A phenylalanine, set between a glycine and an aspartate on a β-strand, was the most distinctive residue of the site on the target, a bacterial ABM domain-containing protein. Around it lay further strand residues, several loops and part of a helix. The binder was an 84-residue helical miniprotein. All structures and all statements about binding came from predictions of the interface and its quality, and none was tested by experiment.

Target sequence: MYGLIGRMIATEGRREELMAILKESAGGRMPGCHIYIVARCKEHPDGIWVTEVWDSPESHKASLELTAVQDAIAQARPLIAGFDNRFETEPVGGIGL

Starting binder sequence: GGGASAAAEAAFRELVDVMRDHLDYLVAERRKRKGDSPDVDRYAKRLTRMLDRAEAELDETGDLDAANRIKSRAVTASQAIPNQ

Modelled complex:
Amino acid sequence: MYGLIGRMIATEGRREELMAILKESAGGRMPGCHIYIVARCKEHPDGIWVTEVWDSPESHKASLELTAVQDAIAQARPLIAGFDNRFETEPVGGIGL
Amino acid sequence: GGGASAAAEAAFRELVDVMRDHLDYLVAERRKRKGDSPDVDRYAKRLTRMLDRAEAELDETGDLDAANRIKSRAVTASQAIPNQ
């Protein structure tokens, strides 16, 4: 399994709008995705942590070609100030997996 | 050890590149809506220099944590780009 943990920083005051777009896009089918969690960062008022688990790096990369994902990215881009943390992991199991 | 693993350094450099591309996007969108702006250009140059400084920190010292802190400051500063 292939894990990603990342933080986006929303443009000032736009975190809730950005999270709504991310949550809605994750409600669709994403082949090979086991976990996609969008969470408010408690340490940064505009921070969003996204936690993902996929079958493989390839299934994650393939998801970026899905029309629904590309549409969500296009809606989200103007609301993102940046990305300041990205961690790749190798999930080995746990509750929910 | 003497800096992070090769994989960690590669991930850092890729994220800096993603940030550069995103900064270019933000500036381009601002220009489409409101035309050229010396203030936006100044913010963009400052943020570009901060991202360059973050990469230079890694290159010069091998200290990925220090490089990441500089990168994080650049991301926070990007919130100050004038009105989207």
């Amino acid at each position: 399994m292939y894990g990603l943990i990342g933080r986006m920083i929303a443009t000032e005051g736009r975190r809730e709008e950005l999270m709504a777009i991310l949550k809605e896009s994750a409600g669709g089918r994403m082949p090979g995705c086991h976990i996609y969690i969008v969470a408010r960062c408690k340490e940064h008022p505009d921070g969003i942590w996204v936690t993902e688990v996929w079958d493989s790096p390839e299934s994650h990369k393939a998801s970026l070609e899905l029309t629904a994902v590309q549409d969500a990215i296009a809606q989200a881009r103007p609301l993102i100030a940046g990305f300041d943390n990205r961690f790749e992991t190798e999930p080995v199991g746990g509750i929910g997996l | 050890g003497g800096g992070a693993s090769a994989a960690a350094e590669a991930a850092f450099r890729e994220l800096v590149d993603v940030m550069r591309d995103h900064l270019d996007y933000l500036v381009a969108e601002r220009r489409k809506r409101k035309g050229d702006s010396p203030d936006v250009d100044r913010y963009a140059k400052r943020l570009t220099r901060m991202l360059d400084r973050a990469e230079a920190e890694l290159d010069e010292t091998g200290d990925l944590d220090a490089a990441n802190r500089i990168k994080s400051r650049a991301v926070t500063a990007s919130q100050a780009i004038p009105n989207q």

In the starting model, binder helices 1 and 3 lay against the target strand that carries this phenylalanine, Phe83.

The first design combined Met19→Gln in helix 1 with Gln79→Ala in helix 3. Met19 had rested against target Gly82 and Phe83, while Gln79 had touched target Ile9 and Ala81 and hydrogen-bonded to Asp46 and the Ala10 backbone. The pair was strongly favored by the calculation and became the running best. Gln19 bonded to the backbone of target Ala81 and Phe83, and Ala79 met target Thr11 while forming a main-chain hydrogen bond with Glu12. Binder His22 and Leu26 also reached target Ala81. The smaller residue at 79 may have allowed a closer approach, although neither edit could be credited separately.

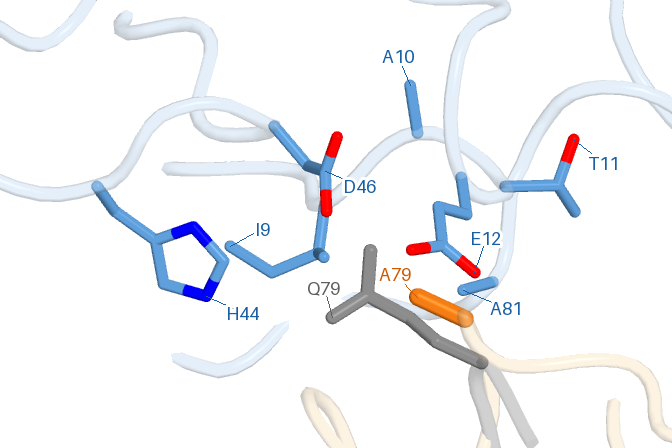
Gln79→Ala is shown with the old side chain in gray, the new one in orange and target residues, including Thr11, Glu12 and Asp46, in blue. Each close-up shows one of several predicted models, with close polar atoms joined by dashes; a bond that most other predictions lack is treated as absent in the text.

Val75→Glu was then paired with Gln84→Met. Val75, in helix 3, had sat against target Ile9, Gly82, Phe83 and Asp84, whereas the binder's loop residue Gln84 only grazed target Glu12. Computed binding fell sharply, and no reliable pose emerged. A carboxylate would plausibly suit a largely nonpolar patch beside an aspartate poorly, but the two edits were not separated.

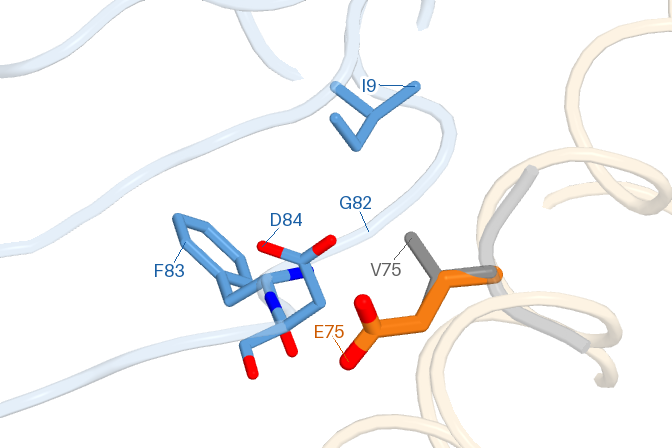
Val75→Glu is overlaid on the earlier pose with target Ile9, Gly82, Phe83 and Asp84.

Leu26→Phe changed a helix 1 residue that touched target Ala81. Predicted affinity was much lower. The binder could not be placed with confidence, perhaps because the rigid ring needed more room than the leucine had occupied.

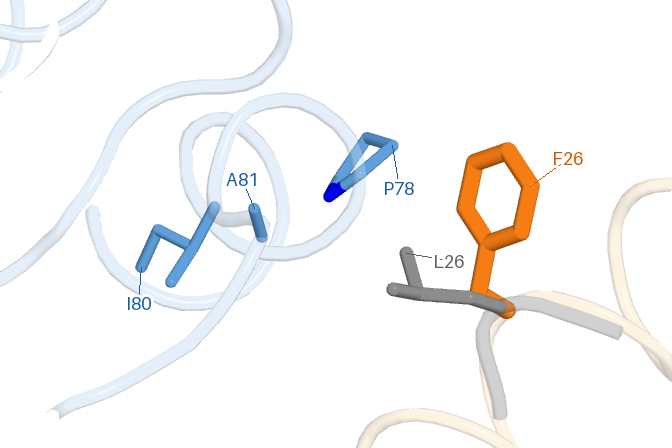
Leu26→Phe is superimposed on the earlier pose near target Pro78, Ile80 and Ala81.

Its neighbor was the subject of Tyr25→Glu, which replaced a ring lying against Arg77 and Pro78 of the target helix. The edit was predicted to impair binding severely and left the pose uncertain. Although glutamate can pair with arginine, that possibility apparently did not make up for the broad aromatic surface.

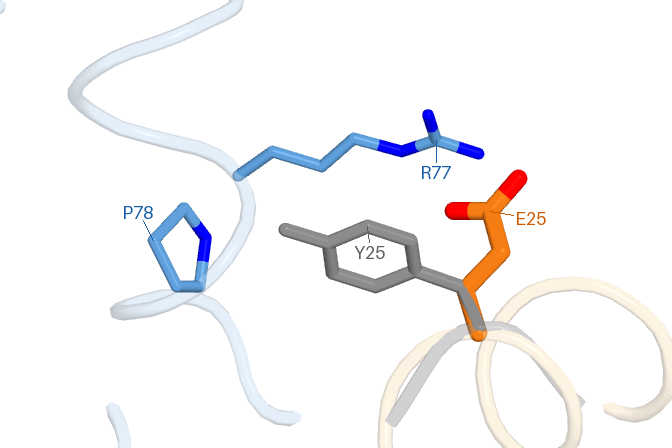
Tyr25→Glu is drawn on the earlier pose beside target Arg77 and Pro78.

In the next design, Ala79→Arg lengthened the binder side chain next to target Thr11 and Glu12. The calculation strongly disfavored it and gave no dependable complex. Arginine was probably too large for a position where the two backbones came within hydrogen-bonding distance.

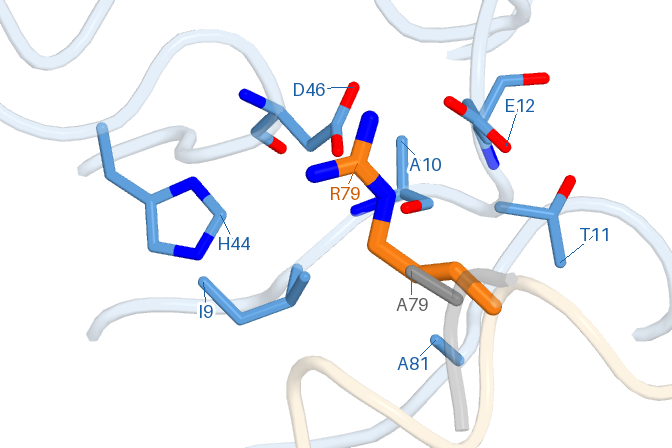
Ala79→Arg is overlaid on the earlier pose among target residues including Thr11, Glu12 and Asp46.

Gln19→Arg and Thr76→Ile altered both contacting helices at once. Gln19 had bonded to the backbone of target Ala81 and Phe83, and Thr76 to target His44. Computed binding went down steeply, with no trustworthy pose to inspect. Isoleucine lacks threonine's hydroxyl, and arginine lacks the acceptor oxygen of glutamine's amide, so either edit could have removed a hydrogen bond.

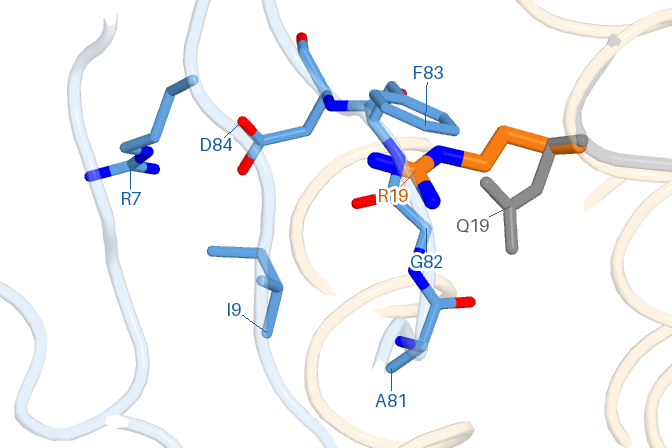
Gln19→Arg is placed on the earlier pose with target Arg7, Ile9 and Ala81 through Asp84.

Another pair joined Ser78→Asp, where helix 3 touched target Ala81, with Ala80→Tyr, at a binder loop position that only brushed target Glu12. Predicted affinity was far below that of the running best, and the binding geometry was unresolved. A charge pressed against alanine may have been costly, though an effect of the tyrosine could not be excluded.

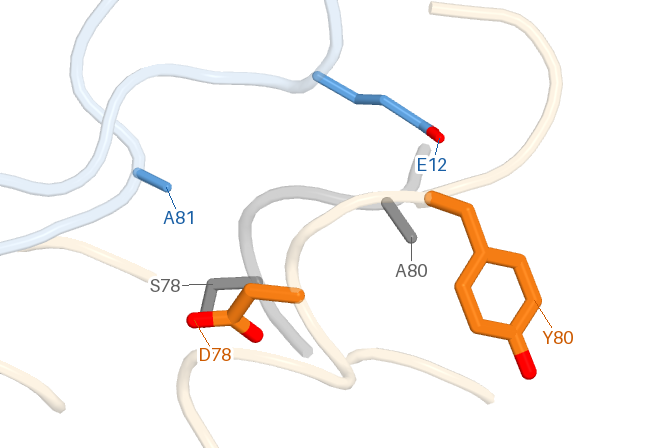
Ser78→Asp and Ala80→Tyr are overlaid on the earlier pose with target Glu12 and Ala81.

Gln19→Tyr, made alone, exchanged the amide bonded to the backbone of target Ala81 and Phe83 for an aromatic ring. This design was heavily disfavored by the calculation and had no well-defined pose. Tyrosine presumably could not reproduce the amide's bonds in the space beside the strand.

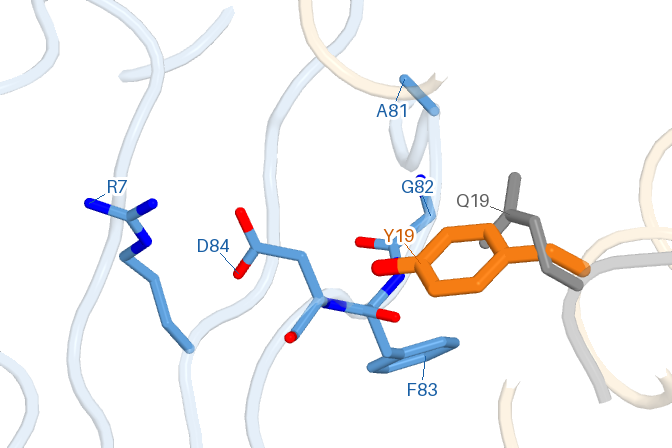
Gln19→Tyr is drawn on the earlier pose near target Arg7 and Ala81 through Asp84.

Earlier in helix 1, Ala11→Asn changed a residue with no consistent target contact. Computed binding went up markedly, and the design became the running best. Asn11 formed hydrogen bonds with target Arg86, including one to its backbone. The short amide seemed to extend the interface along the strand, reaching polar groups that a methyl group could not engage.

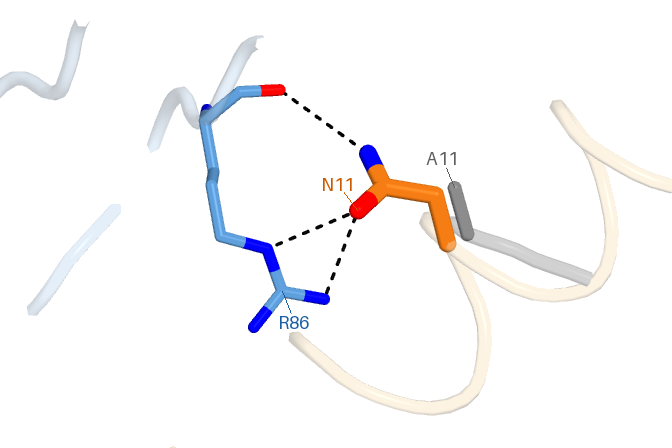
Ala11→Asn is shown beside target Arg86.

With Asn11 retained, Leu15→Asp was combined with Ala79→Leu. Leu15, in helix 1, had lain against target Asn85 and Arg86, and Ala79 against the target loop at Thr11 and Glu12. Together the edits were predicted to impair binding greatly, and the model settled on no reliable arrangement. Lost nonpolar packing at 15 and crowding at 79 were both plausible causes.

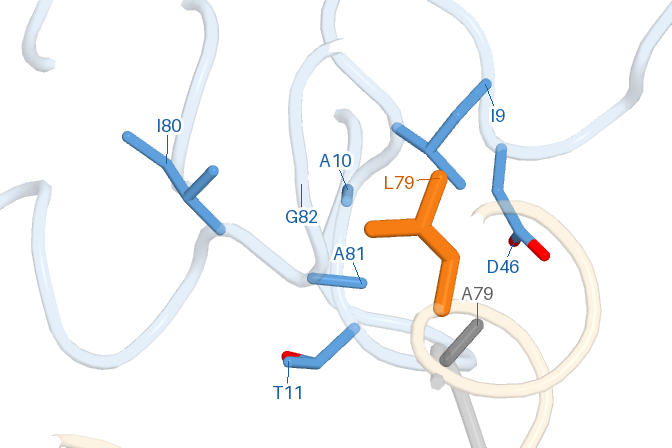
Ala79→Leu is superimposed on the earlier pose with target residues including Ile9, Thr11, Asp46 and Ala81.

Lys71→Asp reversed the charge of a helix 3 residue that hydrogen-bonded to the backbone of target Asp84. Predicted affinity dropped a long way, and the binder's position became uncertain. Aspartate has neither the reach nor the donor group of lysine, and it may also have been repelled by the target aspartate.

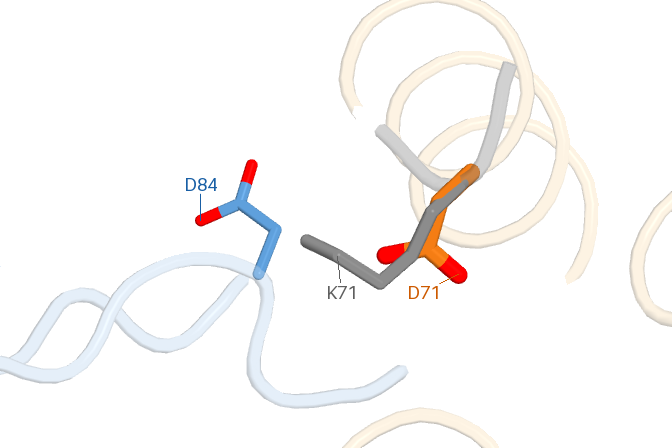
Lys71→Asp is overlaid on the earlier pose next to target Asp84.

Ala79→Glu returned to the binder residue that touched target Thr11 and shared a main-chain bond with Glu12. The calculation disfavored this design by a wide margin. Glu79 gave up both contacts, lying instead against target Ile9, Asp46 and Ala81 and bonding to His44. The lost backbone bond and the like charge of nearby Asp46 probably outweighed the new interactions.

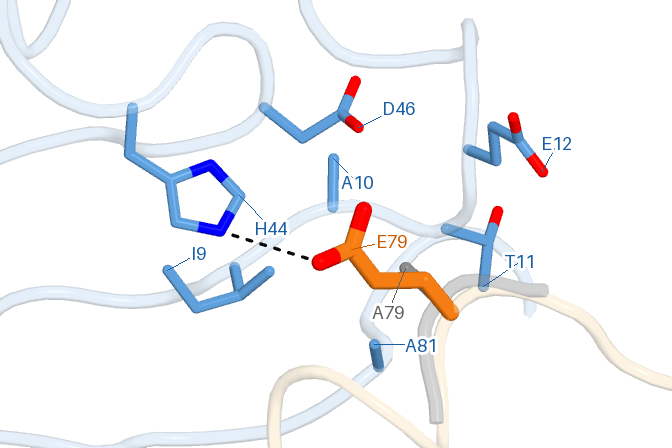
Ala79→Glu is shown among target residues including Ile9, His44, Asp46 and Ala81.

Tyr25→Gln put a neutral amide in place of the ring that covered target Arg77 and Pro78. Computed binding went down substantially. Gln25 touched and hydrogen-bonded to Arg77 but no longer reached Pro78, and among several shifts elsewhere, binder Glu14 lost a salt bridge to target Arg86. Taken with the glutamate variant, this suggested that the position depended on the ring's packing more than on polar pairing.

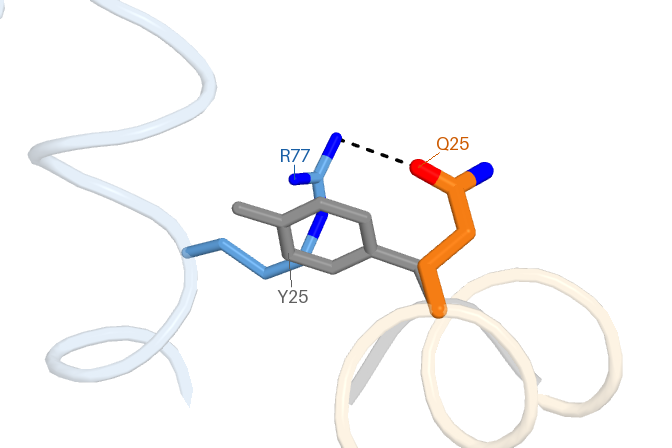
Tyr25→Gln is shown beside target Arg77, with the earlier binder laid onto the new pose.

In helix 3, Thr76→Asp replaced the hydrogen-bond partner of target His44. Predicted affinity was lower. Asp76 kept that bond but sat near the like charge of target Asp84, while binder Val75 and Ala79 lost contact with target Phe83 and Thr11, respectively. Repulsion may have disturbed the seating of the helix.

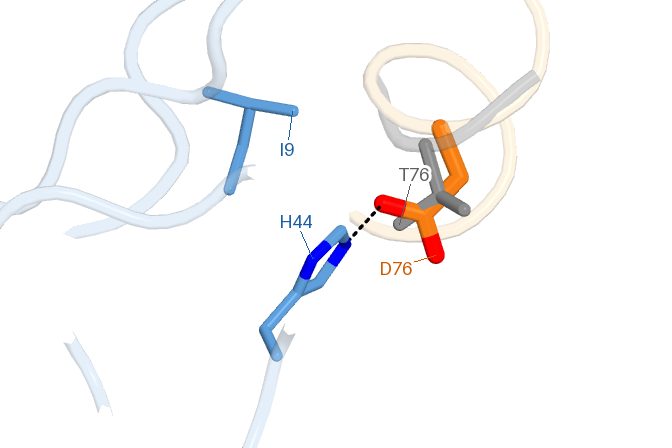
Thr76→Asp is drawn with target Ile9 and His44.

Ala80→Lys placed a positive charge at the binder loop position that had scarcely reached target Glu12. The edit was predicted to improve binding and was carried forward in the running best. Lys80 formed a salt bridge with Glu12, which apparently more than offset the loss of two contacts with target Phe83, the backbone bond from binder Gln19 and the packing of binder Val75.

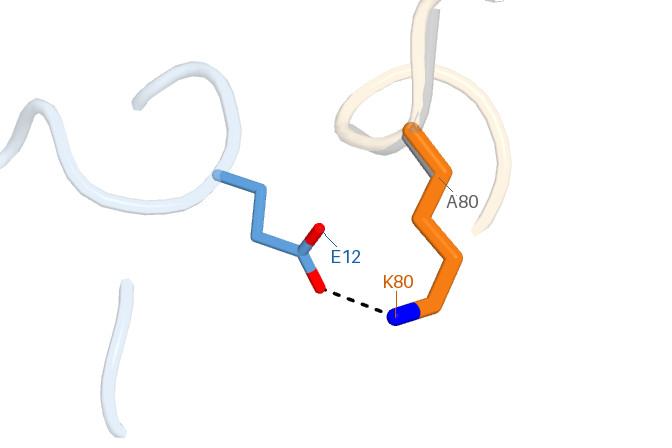
Ala80→Lys is shown next to target Glu12.

On this new background, Lys71→Asp was tried again, with the lysine still bonded to the backbone of target Asp84 beforehand. Computed binding fell just as decisively, and again no pose could be trusted. The repetition supported the inference that a long, positive donor suited this position far better than a short acid.

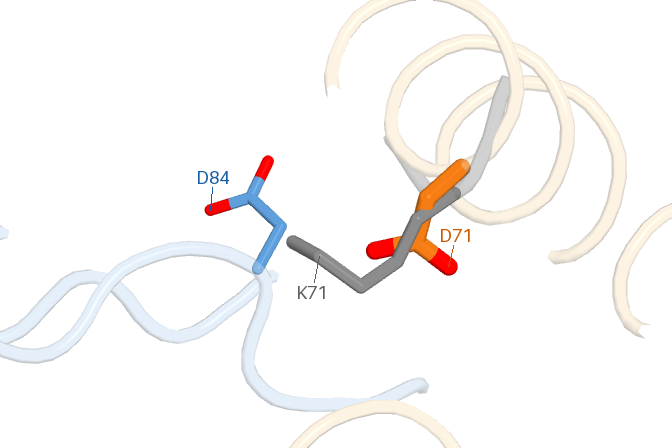
Lys71→Asp is superimposed on the running best's pose beside target Asp84.

Leu15→Trp enlarged the helix 1 side chain resting on target Asn85 and Arg86. It was disfavored by the calculation. Trp15 lay against target Phe83 and Arg86, and binder Ser72 gained a bond to target Asp84, but binder Asn11 and Lys71 both lost their bonds to the strand backbone. The bulky indole may have shifted the binder enough to break them.

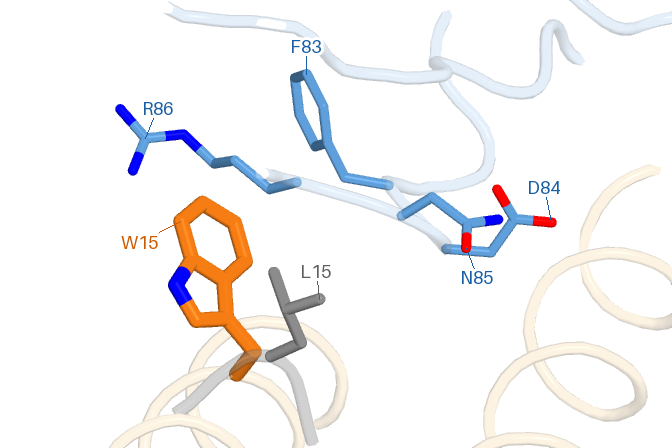
Leu15→Trp is shown along target Phe83, Asp84, Asn85 and Arg86.

Ala79→Asp introduced a short acid where the binder alanine met target Thr11 and Glu12. Predicted affinity was much lower. Asp79 touched both residues and bonded to the Glu12 backbone, but its charge lay close to that glutamate's own. Some contacts with target Phe83 returned, while binder His22 parted from target Arg77 and Ala81, and binder Thr76 from target His44. Repulsion probably contributed, although added size was the feature common to every replacement of Ala79.

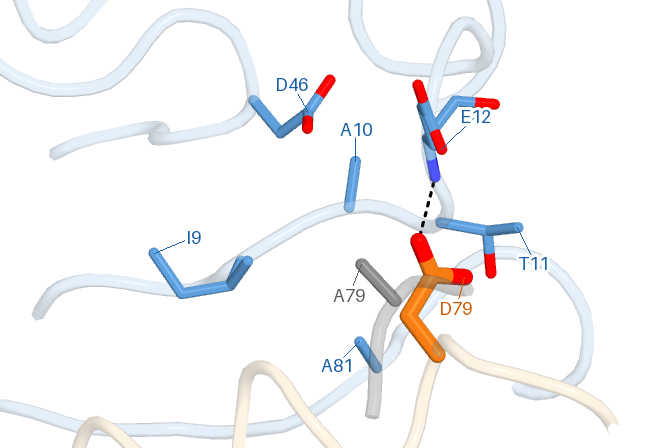
Ala79→Asp is drawn among target residues including Thr11, Glu12 and Asp46.

The best design overall carried Ala11→Asn, Met19→Gln, Gln79→Ala and Ala80→Lys. Its interface was modelled with confidence, and its predicted affinity was far higher than that of the starting binder.

Final binder sequence: GGGASAAAEANFRELVDVQRDHLDYLVAERRKRKGDSPDVDRYAKRLTRMLDRAEAELDETGDLDAANRIKSRAVTASAKIPNQ

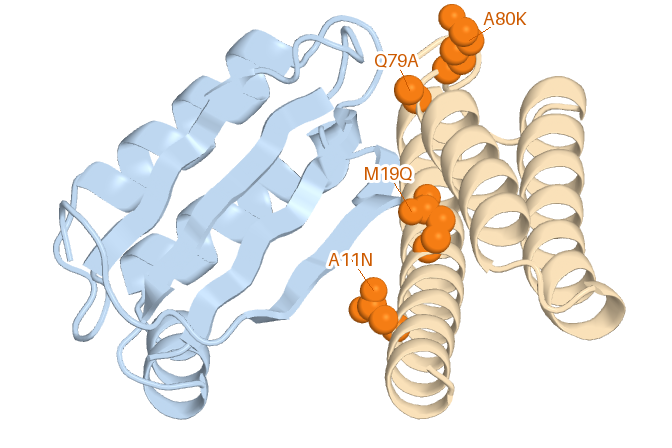
The whole final complex is shown with the target in pale blue, the binder in pale orange and the side chains that differ from the start as orange spheres.

Taken together, the predictions favored a binder that offered hydrogen bonds to the target backbone from Ile80 to Arg86, here through Asn11, Gln19, His22 and Lys71. Single edits gave the clearest support to asparagine at 11 and lysine at 71, whereas His22 was never varied. Around these bonds, the calculations preferred an aromatic ring at binder position 25, over target Arg77 and Pro78, and leucines at 15 and 26. Binder Val75 covered target Ile9 and Gly82, and binder Ser78 touched target Ala81, though both were changed only in paired edits. Facing the target loops, the favored binder residues were a neutral threonine at 76 for His44, a small alanine at 79 against Thr11, and a lysine at 80 to pair with Glu12. The predictions argued against aromatic bulk at binder positions 15, 19 and 26, loss of the ring at 25, larger side chains at 79, and acids at 71, 76 or 79, where the target already presented the negative charges of Asp84, Asp46 and Glu12.